# Mutating a nanobody against a bacterial DUF86 protein

The target is a bacterial DUF86 domain-containing protein: MYDLEIVIDLLHKLQEALNKIQVRMQSVKSVSDLTDSAKGVEKLDLLCMPLIVIGELVKKIDKLTDQSLLKNYPAIPWAEIKGMRNIVVHDYFNIDAEEIFNTCKEDIPRLSKTVGIMISDLGRK

The starting binder is a 119-residue nanobody: EVQLVESGGGLVQPGGSLTLSCAASGFSISSSSNAWYRQAPGKKRELVAGITRDGDLKYMDSVKGRFTISRDNAKNSVYLQMNSLRAEDTAVYYCATFTFTGYSFYRVWGQGTLVTVSS

Predicted starting complex, target first:
């Protein structure tokens, strides 16, 4: 049996990182917004840091729950989420802006919604 | 404060040479990876050359054999030697440094130095 208070705290930290990405994405309409100006490139870097945090938090939650929590939310590809660090660090000289954009636009909102549901579900216990 | 200041840009004829310098302050370049990027008007910023913390080198294909990245730890500086310059090398060149702290990643940019290759 895992410590519910610690897991809920980690889920809130995960939601905070997800929210940072969603807020930062509000001004990003295309990949070119991340590559074609100095401000765009800075924004790309600001998206990369919370992606690393998200991957590591998901790994930690899965470990602390002895792999028993995340399996209840099978619509999320948790293995891919745990690997998000590699999107950034695989070739950090040449970050794949298209992959970062697609992840932040498509995957992050779905994960944020699911994390909210997870927090609500655990709070009923 | 971590800071990078590029210098050495200017106007040069095709076939000419320039040396770009990147002076670092607030940290030691020996503990970081470093790179040069460039951005021409209307184009995305692209990697030109990189040198890892361990000294491994990386170059974009179009500059291999013409450009050399190097690092002088005693002067806390990174250099880009550019030879056989072509009109398509015209761009603003940016120095960047990369550090990893635990699970965090930091990239710091300089202000850029303009290189113009024109006859």
């Amino acid at each position: 049996m895992y410590d519910l208070e610690i897991v809920i705290d980690l889920l809130h930290k995960l939601q905070e990182a997800l929210n940072k990405i969603q807020v930062r994405m509000q001004s990003v309409k295309s990949v070119s917004d991340l590559t074609d100006s100095a401000k765009g490139v800075e924004k790309l870097d600001l998206l990369c840091m919370p992606l690393i945090v998200i991957g590591e938090l998901v790994k930690k939650i899965d470990k602390l729950t002895d792999q028993s929590l995340l399996k209840n939310y099978p619509a999320i590809p948790w293995a891919e989420i745990k690997g998000m660090r590699n999107i950034v660090v695989h070739d950090y000289f040449n970050i794949d802006a298209e992959e970062i954009f697609n992840t932040c636009k498509e995957d992050i909102p779905r994960l944020s919604k699911t994390v909210g549901i997870m927090i609500s579900d655990l709070g009923r216990k | 404060e971590v800071q990078l200041v590029e210098s050495g840009g200017g106007l040069v004829q095709p076939g000419g040479s320039l040396t770009l310098s990147c002076a670092a302050s607030g940290f030691s370049i020996s503990s970081s990876s470093n790179a040069w990027y460039r951005q021409a008007p209307g184009k995305k910023r692209e990697l030109v050359a990189g040198i890892t913390r361990d000294g491994d080198l990386k170059y974009m294909d179009s500059v291999k054999g013409r450009f050399t990245i190097s690092r002088d730890n005693a002067k806390n500086s990174v250099y880009l030697q550019m030879n056989s310059l072509r009109a398509e090398d015209t761009a603003v060149y940016y120095c960047a440094t990369f550090t990893f702290t635990g699970y965090s990643f930091y990239r710091v940019w300089g202000q850029g130095t303009l290189v113009t290759v024109s006859s």

The site combines a helical surface, including target Val41, Asp45, Met49, Glu56 and Arg85, with a loop running from Asp91 to Ile95 that presents the rings of Tyr92 and Phe93. The nanobody meets it with all three CDRs and part of its framework. Numbering is sequential along each chain and follows no antibody scheme.

The structures and outcomes here are all predictions, untested by experiment. Each mutant is built on, and compared with, the best design so far, called the template.

## Phe98Leu/Tyr106Val

In the binder's CDR3, Phe98 rests against target Tyr92 and Phe93, and Tyr106 against target Met49. With both replaced by smaller aliphatic residues, predicted affinity is lower than the template's. The mutant has no reliable placement on the target, so lost packing is only a guess, and either mutation could be responsible.

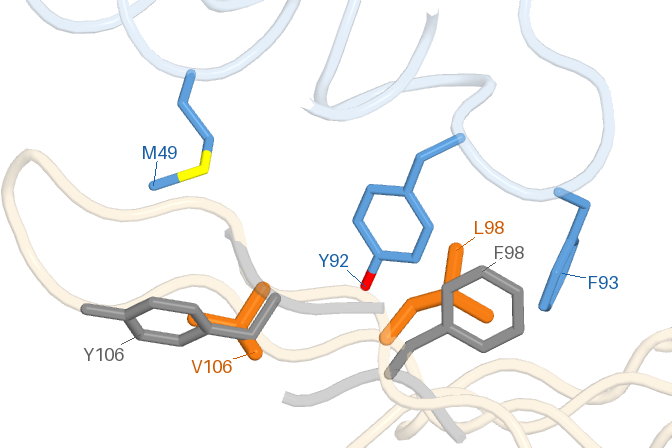
Phe98Leu/Tyr106Val near target Met49, Tyr92 and Phe93, with old side chains gray, new ones orange and target residues blue. Throughout, dashed lines are the polar contacts of just the one model drawn; the text goes by what most predictions agree on, which may be fewer bonds.

## Ser104Glu/Arg107Leu

Binder Ser104 grazes target Met49, while Arg107 lies against target Asp45 and forms a salt bridge with it. After these mutations, the binder is predicted to hold on far more loosely. No dependable complex emerges, but removing a positive charge and adding a negative one plausibly suits the area around Asp45 poorly.

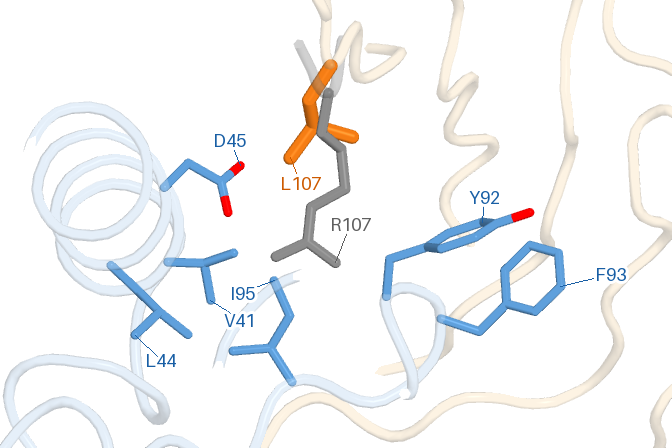
Arg107Leu, laid onto the template's pose, near target Val41, Asp45 and Phe93.

## Tyr106Trp

This enlarges the binder ring that leans on target Met49. It seems not to matter for predicted binding, and the template keeps tyrosine. Tryptophan only brushes the methionine, so its extra surface apparently goes unused.

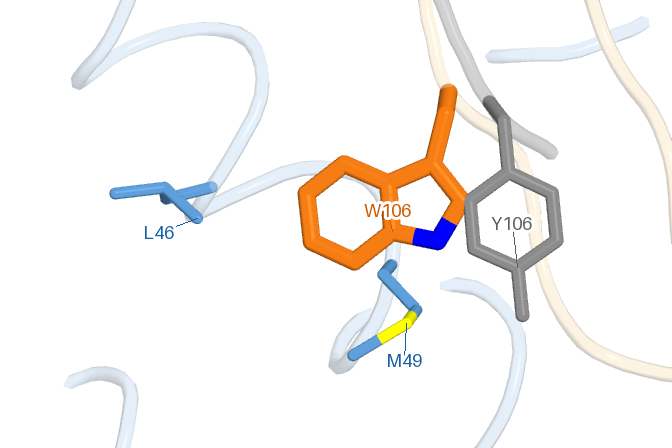
Tyr106Trp beside target Leu46 and Met49.

## Ser28Thr/Ser32Tyr

Neither of these CDR1 serines has a lasting contact with the target. Predicted binding holds, and the mutations are not kept. The replacements find no steady partner either, which probably explains the indifference.

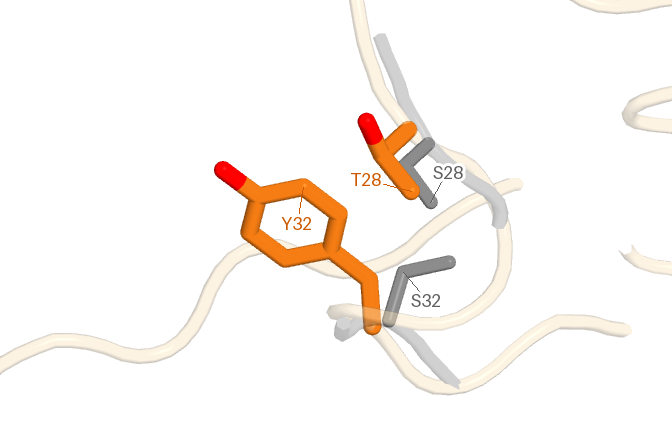
Ser28Thr/Ser32Tyr, with no target residue near enough to draw.

## Phe100Val/Tyr103Asn

Two CDR3 rings give way to smaller side chains: Phe100, which contacts target Val89 and Tyr92, and Tyr103, which contacts target Glu56. Predicted affinity is higher, and this mutant becomes the template.

Val100 still meets Tyr92, Asn103 still meets Glu56, and binder Ser104 now settles against target Met49. Less bulk may let the loop seat more comfortably, though the gain cannot be assigned to either mutation alone.

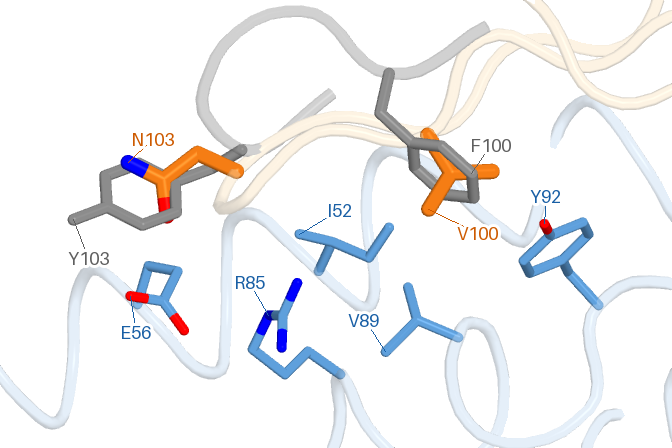
Phe100Val/Tyr103Asn among target Glu56, Val89 and Tyr92.

## Phe98Gly/Asn103Asp

Binder Phe98 lies against target Tyr92 and Phe93, and the newly installed Asn103 against target Glu56. With glycine and aspartate there, the modelled grip is far looser than the template's, and the binder's position is uncertain. Glycine probably leaves a cavity beside the rings, while aspartate may be repelled by Glu56.

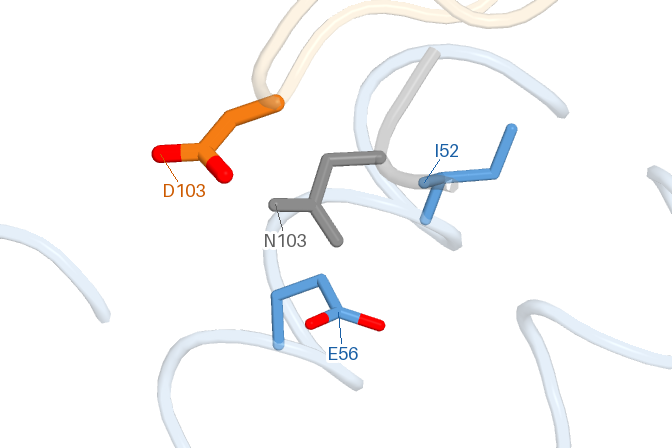
Asn103Asp near target Ile52 and Glu56.

## Phe98Ile

The same binder ring beside target Tyr92 and Phe93 now becomes a β-branched aliphatic residue. This seems to help predicted binding, and Ile98 joins the template.

Isoleucine keeps contact with both rings, and binder Phe105 gains packing against target Asp45. Position 98 evidently need not be aromatic. A compact hydrophobic group may fill the space while letting the rest of CDR3 draw closer. Leucine was tried only alongside Tyr106Val on an earlier template, so the two isomers cannot be compared directly.

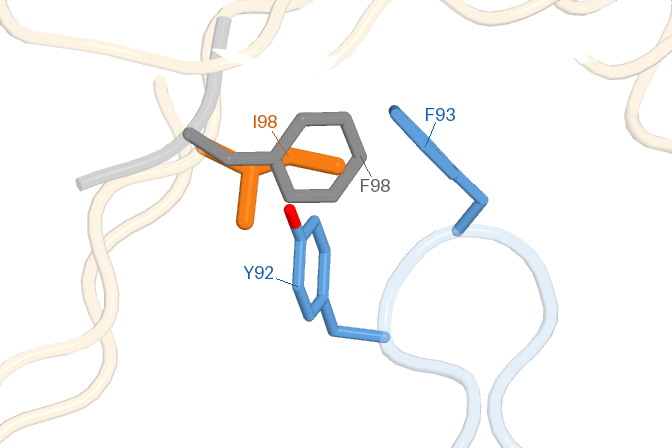
Phe98Ile beside target Tyr92 and Phe93.

## Ser33Asp/Ile98Ala

Ser33 in CDR1 hydrogen-bonds to target Tyr92 and, like binder Ile98, touches both that residue and Phe93. Predicted binding worsens sharply, leaving no trustworthy arrangement to inspect. Burying a carboxylate against aromatic rings would be costly, and alanine may be too short to replace the isoleucine's packing.

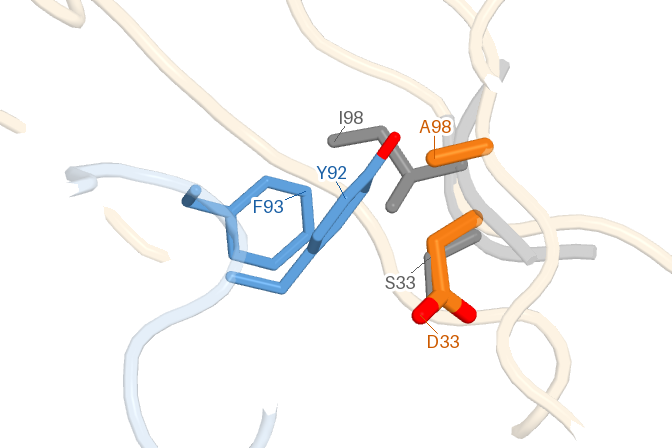
Ser33Asp/Ile98Ala beside target Tyr92 and Phe93.

## Thr52Met/Arg107Asn

Thr52 in CDR2 sits against target Phe93, and binder Arg107 pairs with target Asp45. The mutant's computed affinity is far lower than the template's. Its contacts cannot be read reliably, but a short, neutral asparagine cannot supply the salt bridge, and methionine may crowd Phe93.

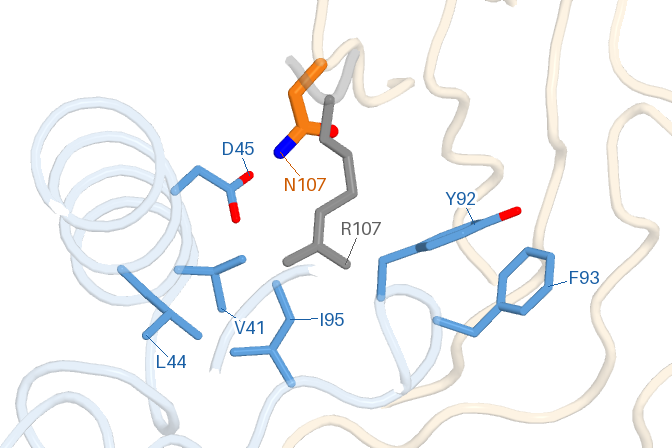
Arg107Asn, superposed on the template's pose, near target Leu44, Asp45 and Ile95.

## Gly102Glu

Gly102 in CDR3 makes a backbone hydrogen bond to target Arg85. With glutamate there, the binder is expected to hold on about as tightly as before, so the template is unchanged. Glu102 only skims target Ile52, Glu56 and Arg85. Having an opposite charge nearby is apparently not enough to produce a salt bridge.

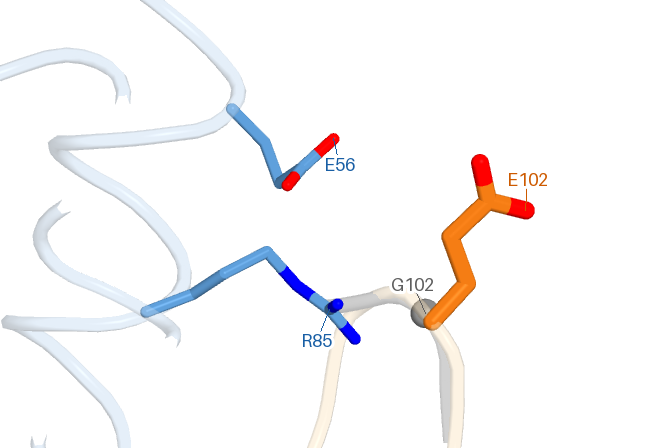
Gly102Glu near target Glu56 and Arg85.

## Ala35Phe

The small side chain of Ala35 in CDR1 sits against target Phe93. Replacing it with a ring seems to hurt predicted binding badly. No convincing complex is found, and the likeliest reason is steric: the new ring would claim space that Phe93 needs.

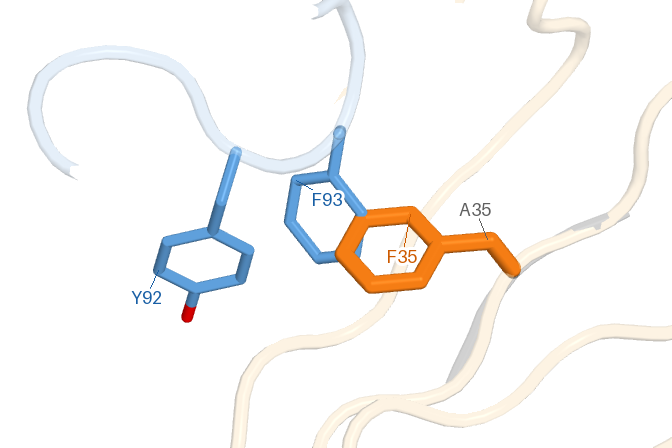
Ala35Phe, laid onto the template's pose, beside target Tyr92 and Phe93.

## Asn103Thr/Phe105Thr

In this template, binder Asn103 lightly touches target Met49, Ile52, Val53 and Glu56, while Phe105 nestles among target Asp45, Cys48, Val88 and Ile95. Modelled binding worsens greatly with the two threonines, and the docking becomes uncertain. Threonine would fill little of the largely hydrophobic space that Phe105 occupies, although position 103 may contribute too.

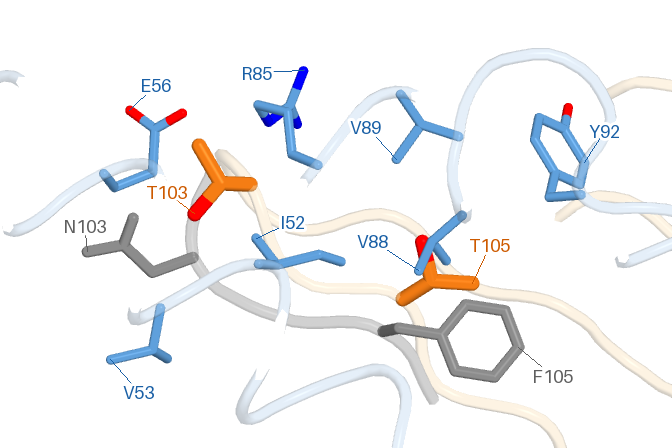
Asn103Thr/Phe105Thr, superposed on the template's pose, near target Ile52, Glu56, Val88 and Tyr92.

## Ile51Val/Arg107Lys

Both mutations are conservative. Ile51 in CDR2 just reaches target Phe93, and binder Arg107 is the partner of target Asp45. Predicted affinity is lower than the template's.

Lysine keeps the salt bridge and Val51 the glancing contact, but binder Thr101 loses a backbone hydrogen bond to target Arg85. Arginine's broad guanidinium group may help position CDR3 in a way that charge alone does not, though an effect of the valine cannot be excluded.

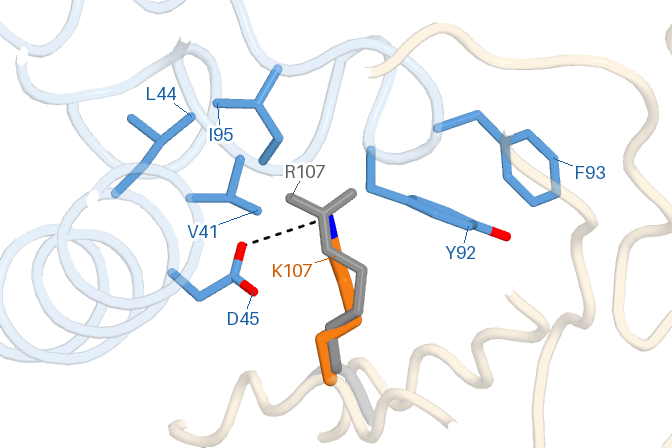
Arg107Lys near target Val41, Leu44 and Asp45.

## Gly102Glu/Ser104Tyr

Binder Gly102 has its backbone hydrogen bond to target Arg85, and Ser104 makes only faint contact with target Met49 and Ile52. After both mutations, the binder is predicted to hold on more tightly, and the pair enters the template.

Tyr104 lies against Met49. Glu102 keeps the backbone bond, packs along Arg85 and forms a salt bridge with it, although binder Thr101 loses its own bond to that arginine. Since Gly102Glu alone made little difference on the same template, the gain appears to need the tyrosine, which may steady the loop so that glutamate can engage. Ser104Tyr was not tried alone.

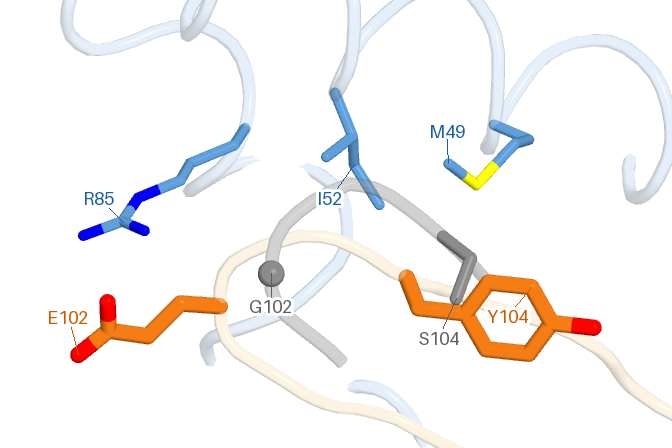
Gly102Glu/Ser104Tyr with target Met49, Ile52 and Arg85.

## Ile51Met

Binder Ile51, in marginal contact with target Phe93, becomes a more flexible hydrophobic residue. Computed binding holds, and the template retains isoleucine. Methionine touches the ring just as lightly, suggesting that this position is peripheral to the interface.

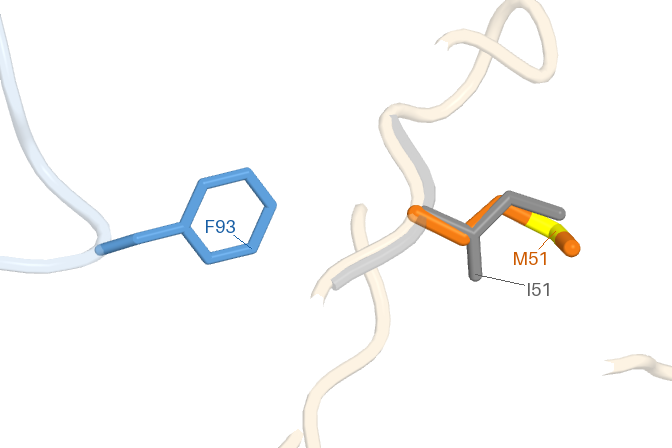
Ile51Met near target Phe93.

## Glu102Asp/Arg107Pro

Binder Glu102 and Arg107 form salt bridges with target Arg85 and Asp45, respectively. The mutant's predicted affinity is far lower, and it has no well-defined bound position. Proline removes the charge facing Asp45 and may distort the backbone, while the shorter aspartate may reach Arg85 less well.

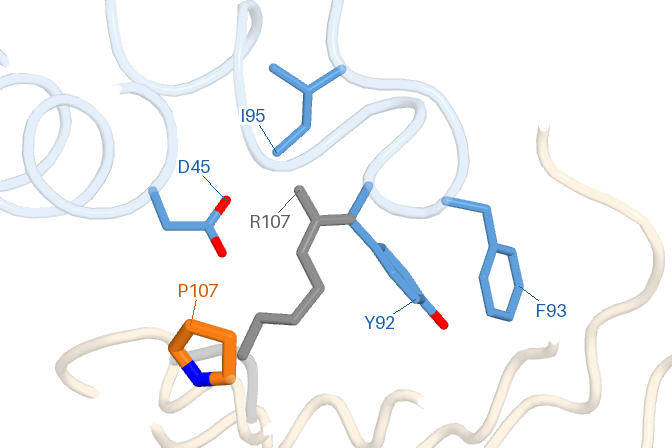
Arg107Pro, laid onto the template's pose, near target Asp45, Tyr92 and Ile95.

## Phe98Ile/Phe100Val/Gly102Glu/Tyr103Asn/Ser104Tyr together

The best design carries these five mutations, all in CDR3: EVQLVESGGGLVQPGGSLTLSCAASGFSISSSSNAWYRQAPGKKRELVAGITRDGDLKYMDSVKGRFTISRDNAKNSVYLQMNSLRAEDTAVYYCATITVTENYFYRVWGQGTLVTVSS

It is predicted to bind far better than the starting nanobody, with moderate confidence in the modelled interface.

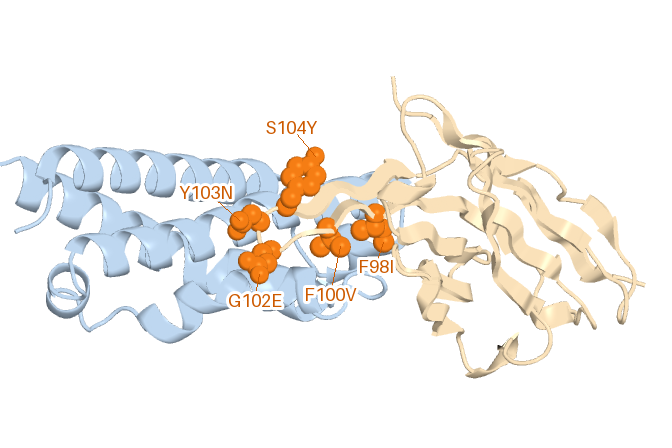
The whole final complex, with the target pale blue, the binder pale orange and side chains that differ from the start as orange spheres.

## What this target wants

The predictions favor a close fit around target Tyr92 and Phe93. The binder provides it with small residues at Ser33, Ala35 and Thr52 and compact hydrophobic ones at Ile98 and Val100. Framework Tyr37 and Leu47 also meet this loop, Lys58 pairs with target Asp91, and Trp109 contacts target Val41 and Asp45, though none of these four was varied.

Along the helices, the favored binder has aromatic side chains at 104, against target Met49, and at 105, against target Cys48 and Val88, with a modest polar residue at 103 beside target Glu56. Its charges complement the target's: Arg107 faces Asp45, and Glu102, in the company of Tyr104, faces Arg85.

The clearest thing to avoid is bulk at binder position 35. The predictions also disfavor every mutant that replaces Arg107, cuts position 98 down to alanine or glycine, or gives up Phe105, although each of those changes came with a second mutation.